# Design review: a minibinder for a BON domain-containing protein from Burkholderiaceae

Target sequence: MSIRALKVCVGTLVLATTFGVWAQGGGEPISPEAASALVASKAKDKQLASDVTAAVTGAGVNGSKLKVRTYHGVVTLKGSVPSADQVQAASTAAANVQGVTAVKNKLSVRK

Starting binder sequence: SLEEIIDTLMDELFDVDDEDLAEFFSDKLYFLRFAAEYAPSERSRKRIVRRLKRVLRRMMKKLGKKDPNLARAIRKAMRILNN

Predicted complex (target, then binder):
Amino acid sequence: MSIRALKVCVGTLVLATTFGVWAQGGGEPISPEAASALVASKAKDKQLASDVTAAVTGAGVNGSKLKVRTYHGVVTLKGSVPSADQVQAASTAAANVQGVTAVKNKLSVRK
Amino acid sequence: SLEEIIDTLMDELFDVDDEDLAEFFSDKLYFLRFAAEYAPSERSRKRIVRRLKRVLRRMMKKLGKKDPNLARAIRKAMRILNN
Repeated sequence: MSIRALKVCVGTLVLATTFGVWAQGGGEPISPEAASALVASKAKDKQLASDVTAAVTGAGVNGSKLKVRTYHGVVTLKGSVPSADQVQAASTAAANVQGVTAVKNKLSVRK
Repeated sequence: SLEEIIDTLMDELFDVDDEDLAEFFSDKLYFLRFAAEYAPSERSRKRIVRRLKRVLRRMMKKLGKKDPNLARAIRKAMRILNN
């Protein structure tokens, strides 16, 4: 067995064992489908967070420390904006992004 | 519920100044949140709780002195998880 084949086998085994320890205990690996779903879910959430940030900024929201968290289409907005009108504009812009199912608006108004 | 505790902690990590540590722990909490949905059995949930407690202790050690709101949220979560 070549070193390259061993590295590939070890990498695959480590991923499956790590997920099994976190989720099920006893060392049983999570199915490849579940491990793939976790990776895809996280990638979709990161892309959605980027899309929401762009939409909110594109709507003219002037936010400082604007942070966007996503989980399974639920978007949480945090940070501060100059006015209550911009709080609503941010929520509307986020809600119009494809893939968003709910918006948790936690923006505050500064001055 | 276990899912609500994890969601609250991820929300509190938004306010943490150390973005690298905040992302590190958010990724660990995301994994546990996902695992809770995929492992509904009592045995699996008990193991997730044990892992969550370990993550919370590490978060308190690394971030708790710098972020009182996070520290308070961690203490509340530990109290709930121990009962």

All structures and binding outcomes here are computational predictions, not measurements.

## Y30I/Y38N

One would expect the Y30I/Y38N mutant to bind more weakly than the parent sequence, here the starting design. Binder Y30 had lain against target L38, K42 and Y71 and hydrogen-bonded to S41 and D45, while binder Y38 covered target A34 and A37. The mutant could not be placed reliably, perhaps because both rings were gone and isoleucine offers no hydroxyl.

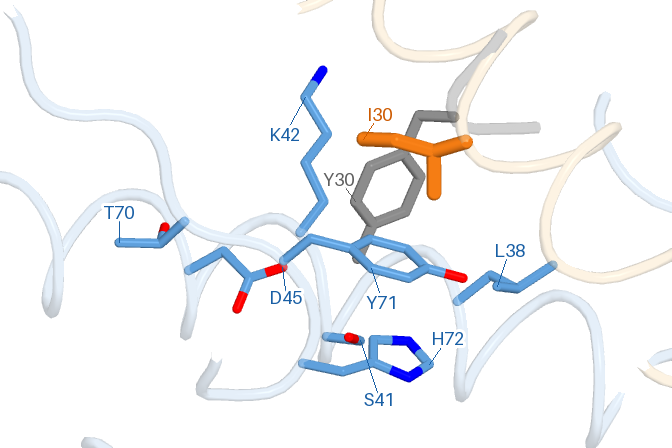
Y30I near target S41, K42 and D45, with the old side chain gray, the new one orange and target residues blue. Only one of the repeated predictions is pictured each time, with dashes for its possible hydrogen bonds; some don't hold up in repeat predictions, and the text doesn't count them.

## F34Y/R47Y

The F34Y/R47Y mutant's predicted affinity was roughly maintained. Binder Y34 kept phenylalanine's contacts with target A37, L38 and S41, adding hydrogen bonds to the backbone of A37 and L38. Binder Y47 reached target W22, where arginine had no steady partner. The pose shifted, and the added contacts brought no net gain.

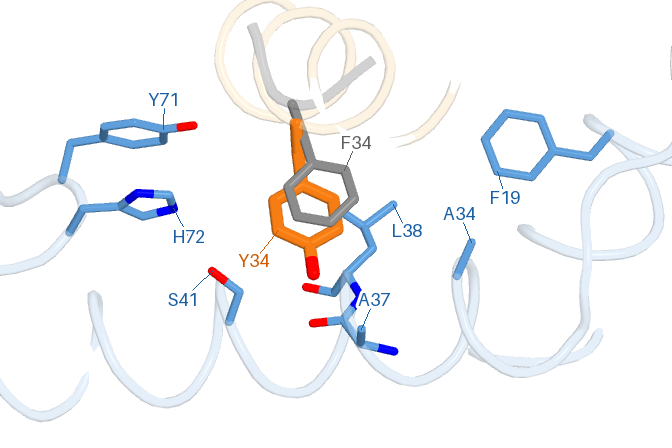
F34Y beside target A37, L38 and S41.

## F34W/A39V

F34W/A39V was likely detrimental to binding relative to the parent sequence. No dependable pose emerged. Binder F34 had fitted against the target helix at A37, L38 and S41, where tryptophan may have been too bulky. Binder A39 had no steady target contact, but valine could have disturbed its loop.

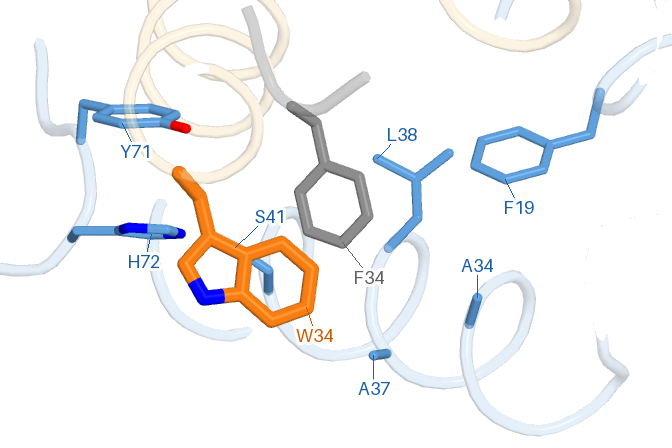
F34W, laid onto the earlier pose, near target A37, L38 and S41.

## Y30L/F34N

The way I see it, Y30L/F34N was a predicted loss for binding. The changes removed both binder rings flanking target L38 and S41, and the resulting pose was uncertain. Leucine cannot replace tyrosine's hydrogen bonds, and polar asparagine seems a poor substitute against target A37 and L38.

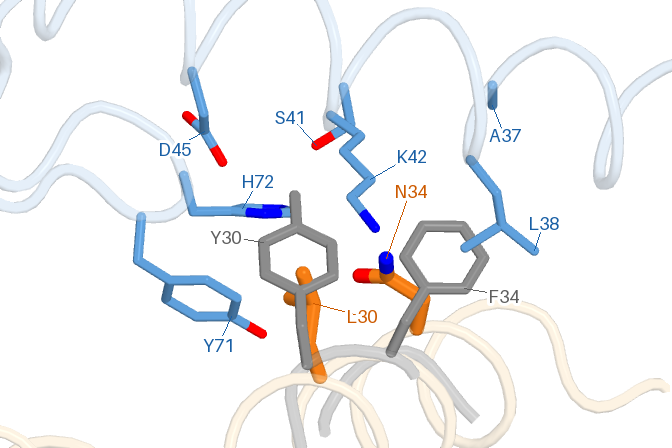
Y30L/F34N near target L38, S41 and D45.

## D11R/Y30P/R33Q

One would expect D11R/Y30P/R33Q to bind more weakly than the parent sequence. Binder D11 had formed salt bridges with target R69 and K106, which arginine would tend to repel. Proline removed the binder's Y30 ring and could distort helix 2, while glutamine replaced an arginine resting on target Y71. Without a reliable pose, these explanations remained tentative.

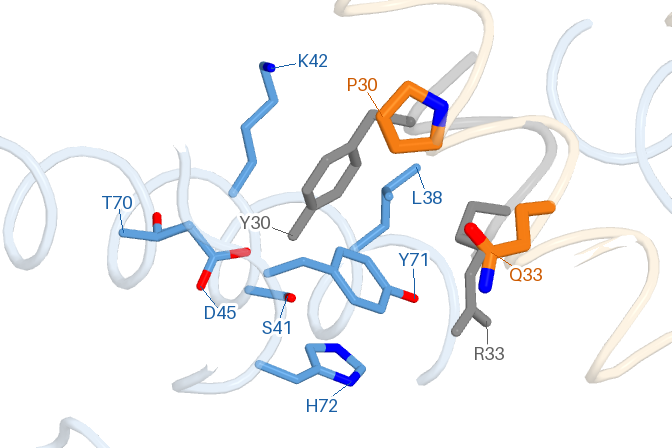
Y30P/R33Q, laid onto the earlier pose, near target S41, D45 and Y71.

## D11L/F14Y/D15E

The D11L/F14Y/D15E mutant's predicted affinity increased greatly, and it became the parent sequence. The binder settled into a different pose. L11 traded aspartate's salt bridges for hydrophobic contact with target Y71 and V74. Binder Y14 lay along target R69, T70 and Y71, its backbone hydrogen bond moving from K67 to R69. The longer binder E15 paired with target K104 and K106, exchanging a salt bridge to K78 for a backbone hydrogen bond.

Binder D7 and M10 also met target Y71, as binder R33 and E37 loosened their hold. Enclosing that ring while pairing with the target's strands plausibly explained the gain, though no single change could be credited.

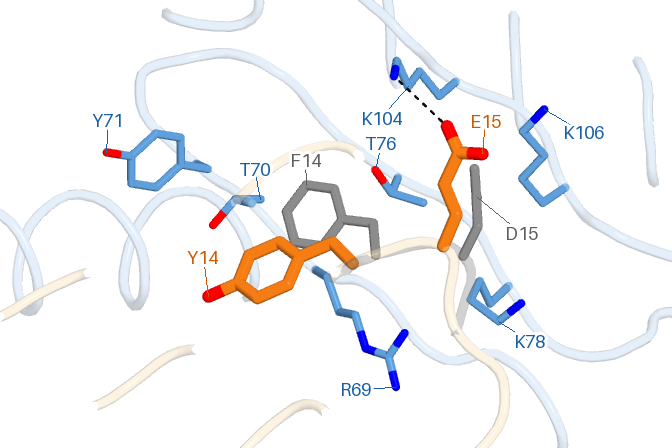
F14Y/D15E, with the old binder laid onto the new pose, near target R69, Y71, K104 and K106.

## E15Y/V16W/Y38K

E15Y/V16W/Y38K was likely very detrimental to binding, and it yielded no trustworthy pose. Tyrosine removed the binder's charge facing target K104 and K106. Tryptophan may have crowded the binder loop whose backbone bonded to target R69, and lysine replaced the ring covering target E33, A34 and A37.

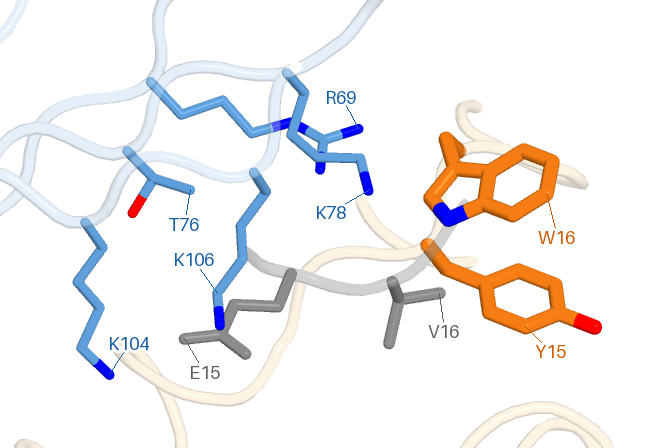
E15Y/V16W, laid onto the earlier pose, near target R69, K104 and K106.

## D27S/F34W/Y38I

The way I see it, D27S/F34W/Y38I was a predicted loss against the parent sequence. Binder S27 gave up the salt bridge to target K42. Binder W34 left target A37 and S41 for F19, I30, A34 and A35, keeping L38, while binder I38 met target I30 and A34. Tryptophan could be accommodated, but the new contacts apparently did not replace those lost.

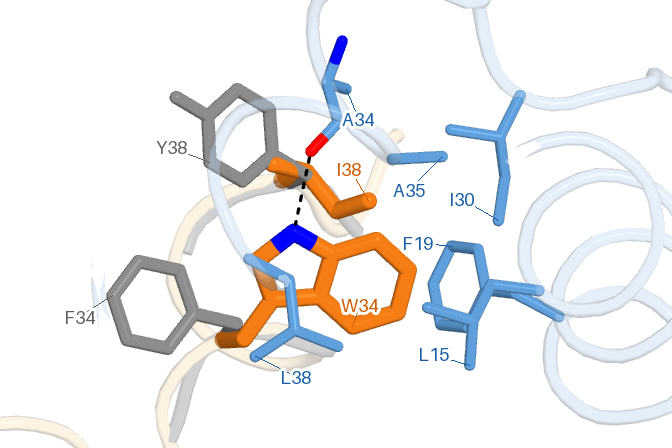
F34W/Y38I, with the old binder laid onto the new pose, near target I30, A34 and L38.

## L11S/Y30E

One would expect L11S/Y30E to bind far more weakly than the parent sequence. Binder S11 hydrogen-bonded to target K104 but abandoned Y71 and V74. Binder E30 gained a salt bridge to target K42, yet lost Y71 and sat near the like-charged D45. The backbone bonds of binder Y14 and V16 also slid from target R69 to K78. Polar contacts seemed poor compensation for uncovering target Y71.

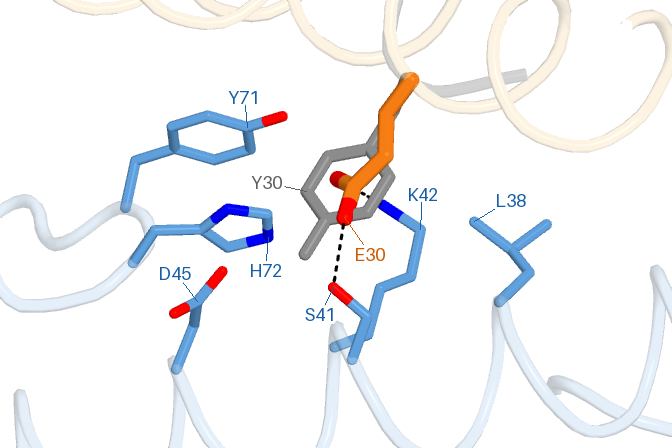
Y30E near target K42, D45 and Y71.

## A22V/F31Y

The A22V/F31Y mutant's predicted affinity increased, making it the parent sequence. Binder V22 rested against target R69, which alanine had only grazed. Binder Y31 kept phenylalanine's contact with target I30, reached V21 and E28, and hydrogen-bonded to the E28 backbone. Both modest enlargements extended existing contacts, and either could have helped.

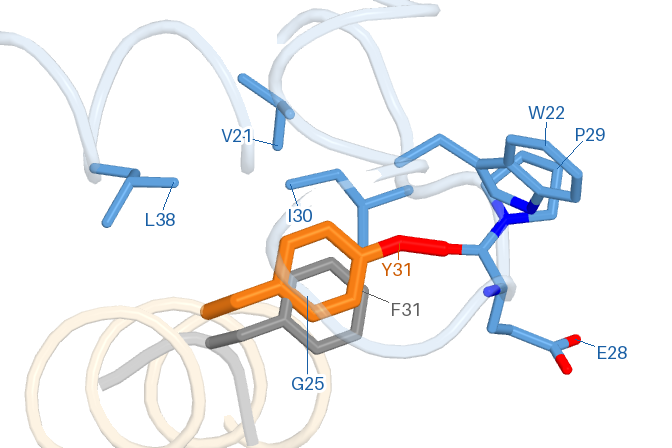
F31Y beside target V21, E28 and I30.

## V16A/F34Y

V16A/F34Y was likely beneficial for binding and was carried forward as the parent sequence. Binder A16 retained the backbone bond to target R69. Binder Y34 kept the ring's contacts and added hydrogen bonds to target S41 and H72, while binder Y30 let go of S41. F34Y had brought no net gain alongside R47Y, so any benefit may have depended on the newer pose or its companion change.

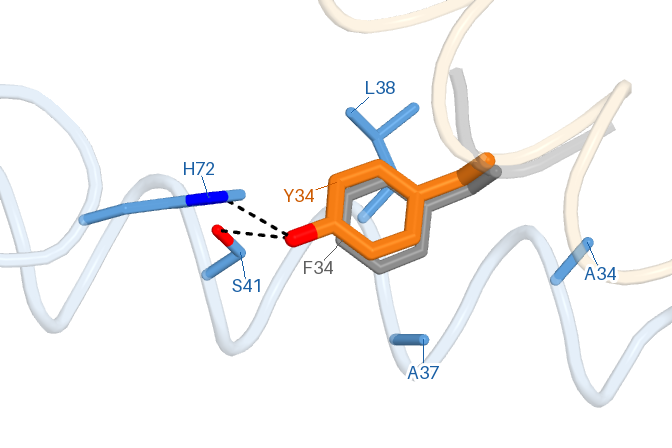
F34Y near target L38, S41 and H72.

## D27N/Y38F/S44E

The way I see it, D27N/Y38F/S44E was a non-event for predicted binding, and the parent sequence stayed. Binder N27 hydrogen-bonded to target K42 in place of the salt bridge, and binder E44 lost serine's bond to target E28. Binder F38 covered target E33, A34 and A37 as tyrosine had, suggesting that the hydroxyl was dispensable there.

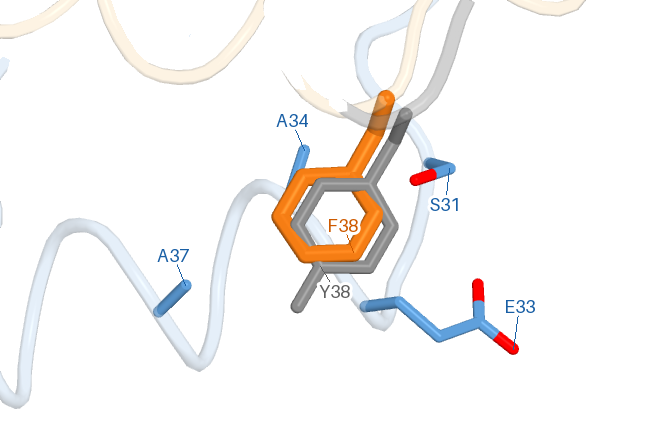
Y38F against target E33, A34 and A37.

## M10R/Y34F/S44A

One would expect M10R/Y34F/S44A to bind far more weakly than the parent sequence. Binder F34 lost the hydrogen bonds to target S41 and H72, and binder A44 lost the one to target E28. Binder R10 still touched target Y71 but brought positive charge toward a basic surface. Since losing the serine bond had been tolerated in the previous mutant, positions 10 and 34 were the likelier causes.

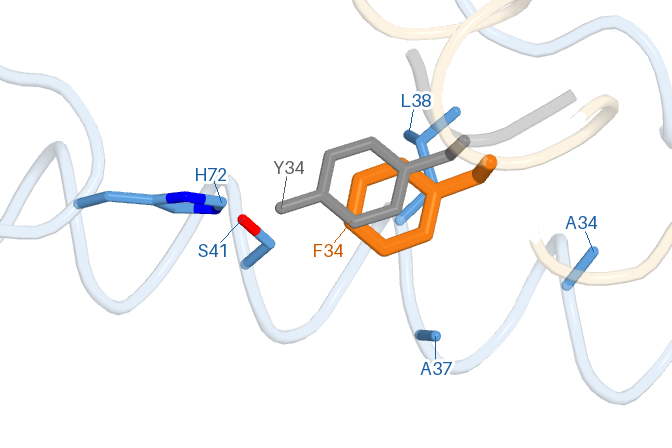
Y34F near target S41 and H72.

## A35V/Y38L

The A35V/Y38L mutant's predicted affinity decreased. Binder V35 made firmer contact with target I30, and binder Y30 regained its bonds to target S41. However, binder L38 reached only target E33 and A34, leaving A37. A flat ring probably covered this shallow helix face better than a branched side chain.

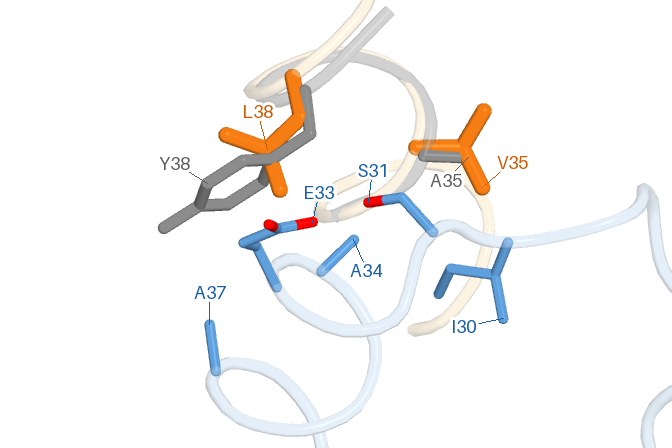
A35V/Y38L near target I30, A34 and A37.

## E19D/P40G

E19D/P40G was likely neutral for binding and was not kept. Binder D19 preserved glutamate's salt bridge to target R69 and added one to K67, which it already touched. Neither residue at binder position 40 contacted the target steadily. The contacts did not explain why the extra charge pair brought no gain.

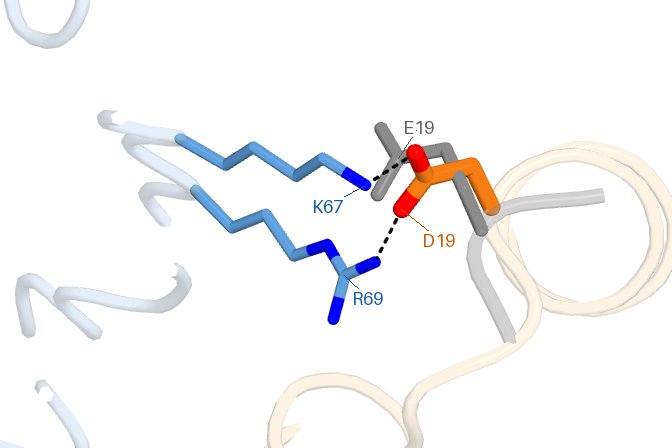
E19D beside target K67 and R69.

## M10W/Y38I

The way I see it, M10W/Y38I was a large predicted loss for binding. Binder W10 stayed against target Y71, but binder I38 merely brushed target I30 and A34. Binder Y31 lost its bond to the target's E28 backbone, and binder Y34 ceded target S41 to Y30. Losing the ring at 38 may have unsettled helix 2, although tryptophan's bulk could also have contributed.

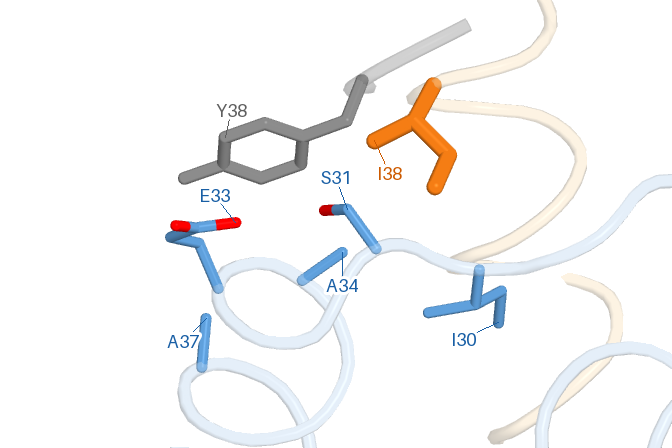
Y38I near target I30, A34 and A37.

## Y31W/R33H

One would expect Y31W/R33H to bind about as tightly as the parent sequence, which was retained. Binder W31 kept target I30 but lost G25 and the E28 backbone bond. Binder H33 settled against target H72, which arginine had only skimmed. These effects may have cancelled, or both may have been minor.

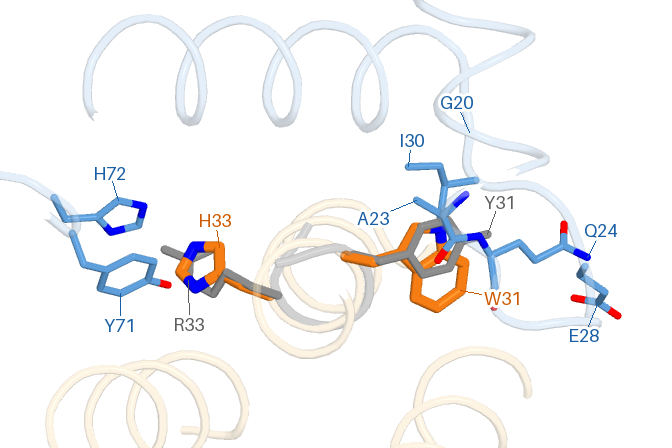
Y31W/R33H near target E28, I30 and H72.

## The final design

The best design carried D11L/F14Y/D15E/V16A/A22V/F31Y/F34Y. It had a confidently modelled interface and was predicted to bind far better than the start.

Final binder sequence: SLEEIIDTLMLELYEADDEDLVEFFSDKLYYLRYAAEYAPSERSRKRIVRRLKRVLRRMMKKLGKKDPNLARAIRKAMRILNN

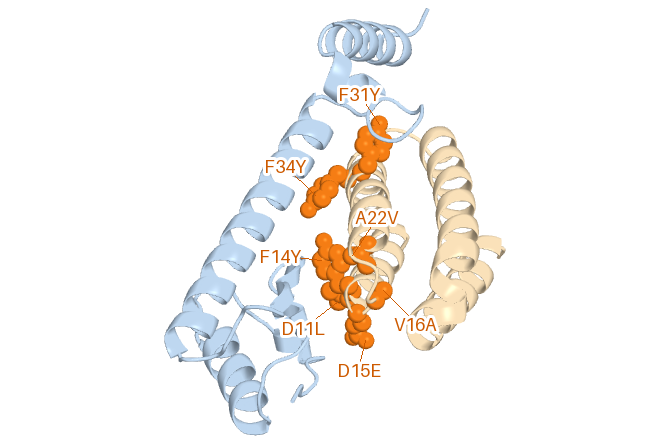
The whole final complex, with the target pale blue, the binder pale orange and side chains that differ from the start as orange spheres.

## What this target wants

On the target's strands, the predictions favored surrounding Y71 with binder M10, L11 and Y14, supported by a hydrogen bond from D7. Binder positions 14 to 16 supplied backbone bonds to target R69 and K78, with small alanine sufficient at 16 and valine at 22 resting on target R69. Acidic binder residues at 15, 17 and 19 complemented target K104, K106, K78 and R69.

Along the target's helix, the predictions favored aromatic binder residues: tyrosine at 30 for target L38, K42 and D45, tyrosine at 34 for S41 and H72, and tyrosine or phenylalanine at 38 for A34 and A37. Binder position 31 accepted tyrosine or tryptophan against target I30, and 27 accepted aspartate or asparagine beside target K42.

The predictions argued against removing the binder's rings at 30 or 38, tryptophan at 34, arginine or tryptophan at 10, serine or arginine at 11, and bulky aromatics at 15 and 16. Every mutant combined several changes, so these preferences remain inferences from recurring patterns and modelled contacts.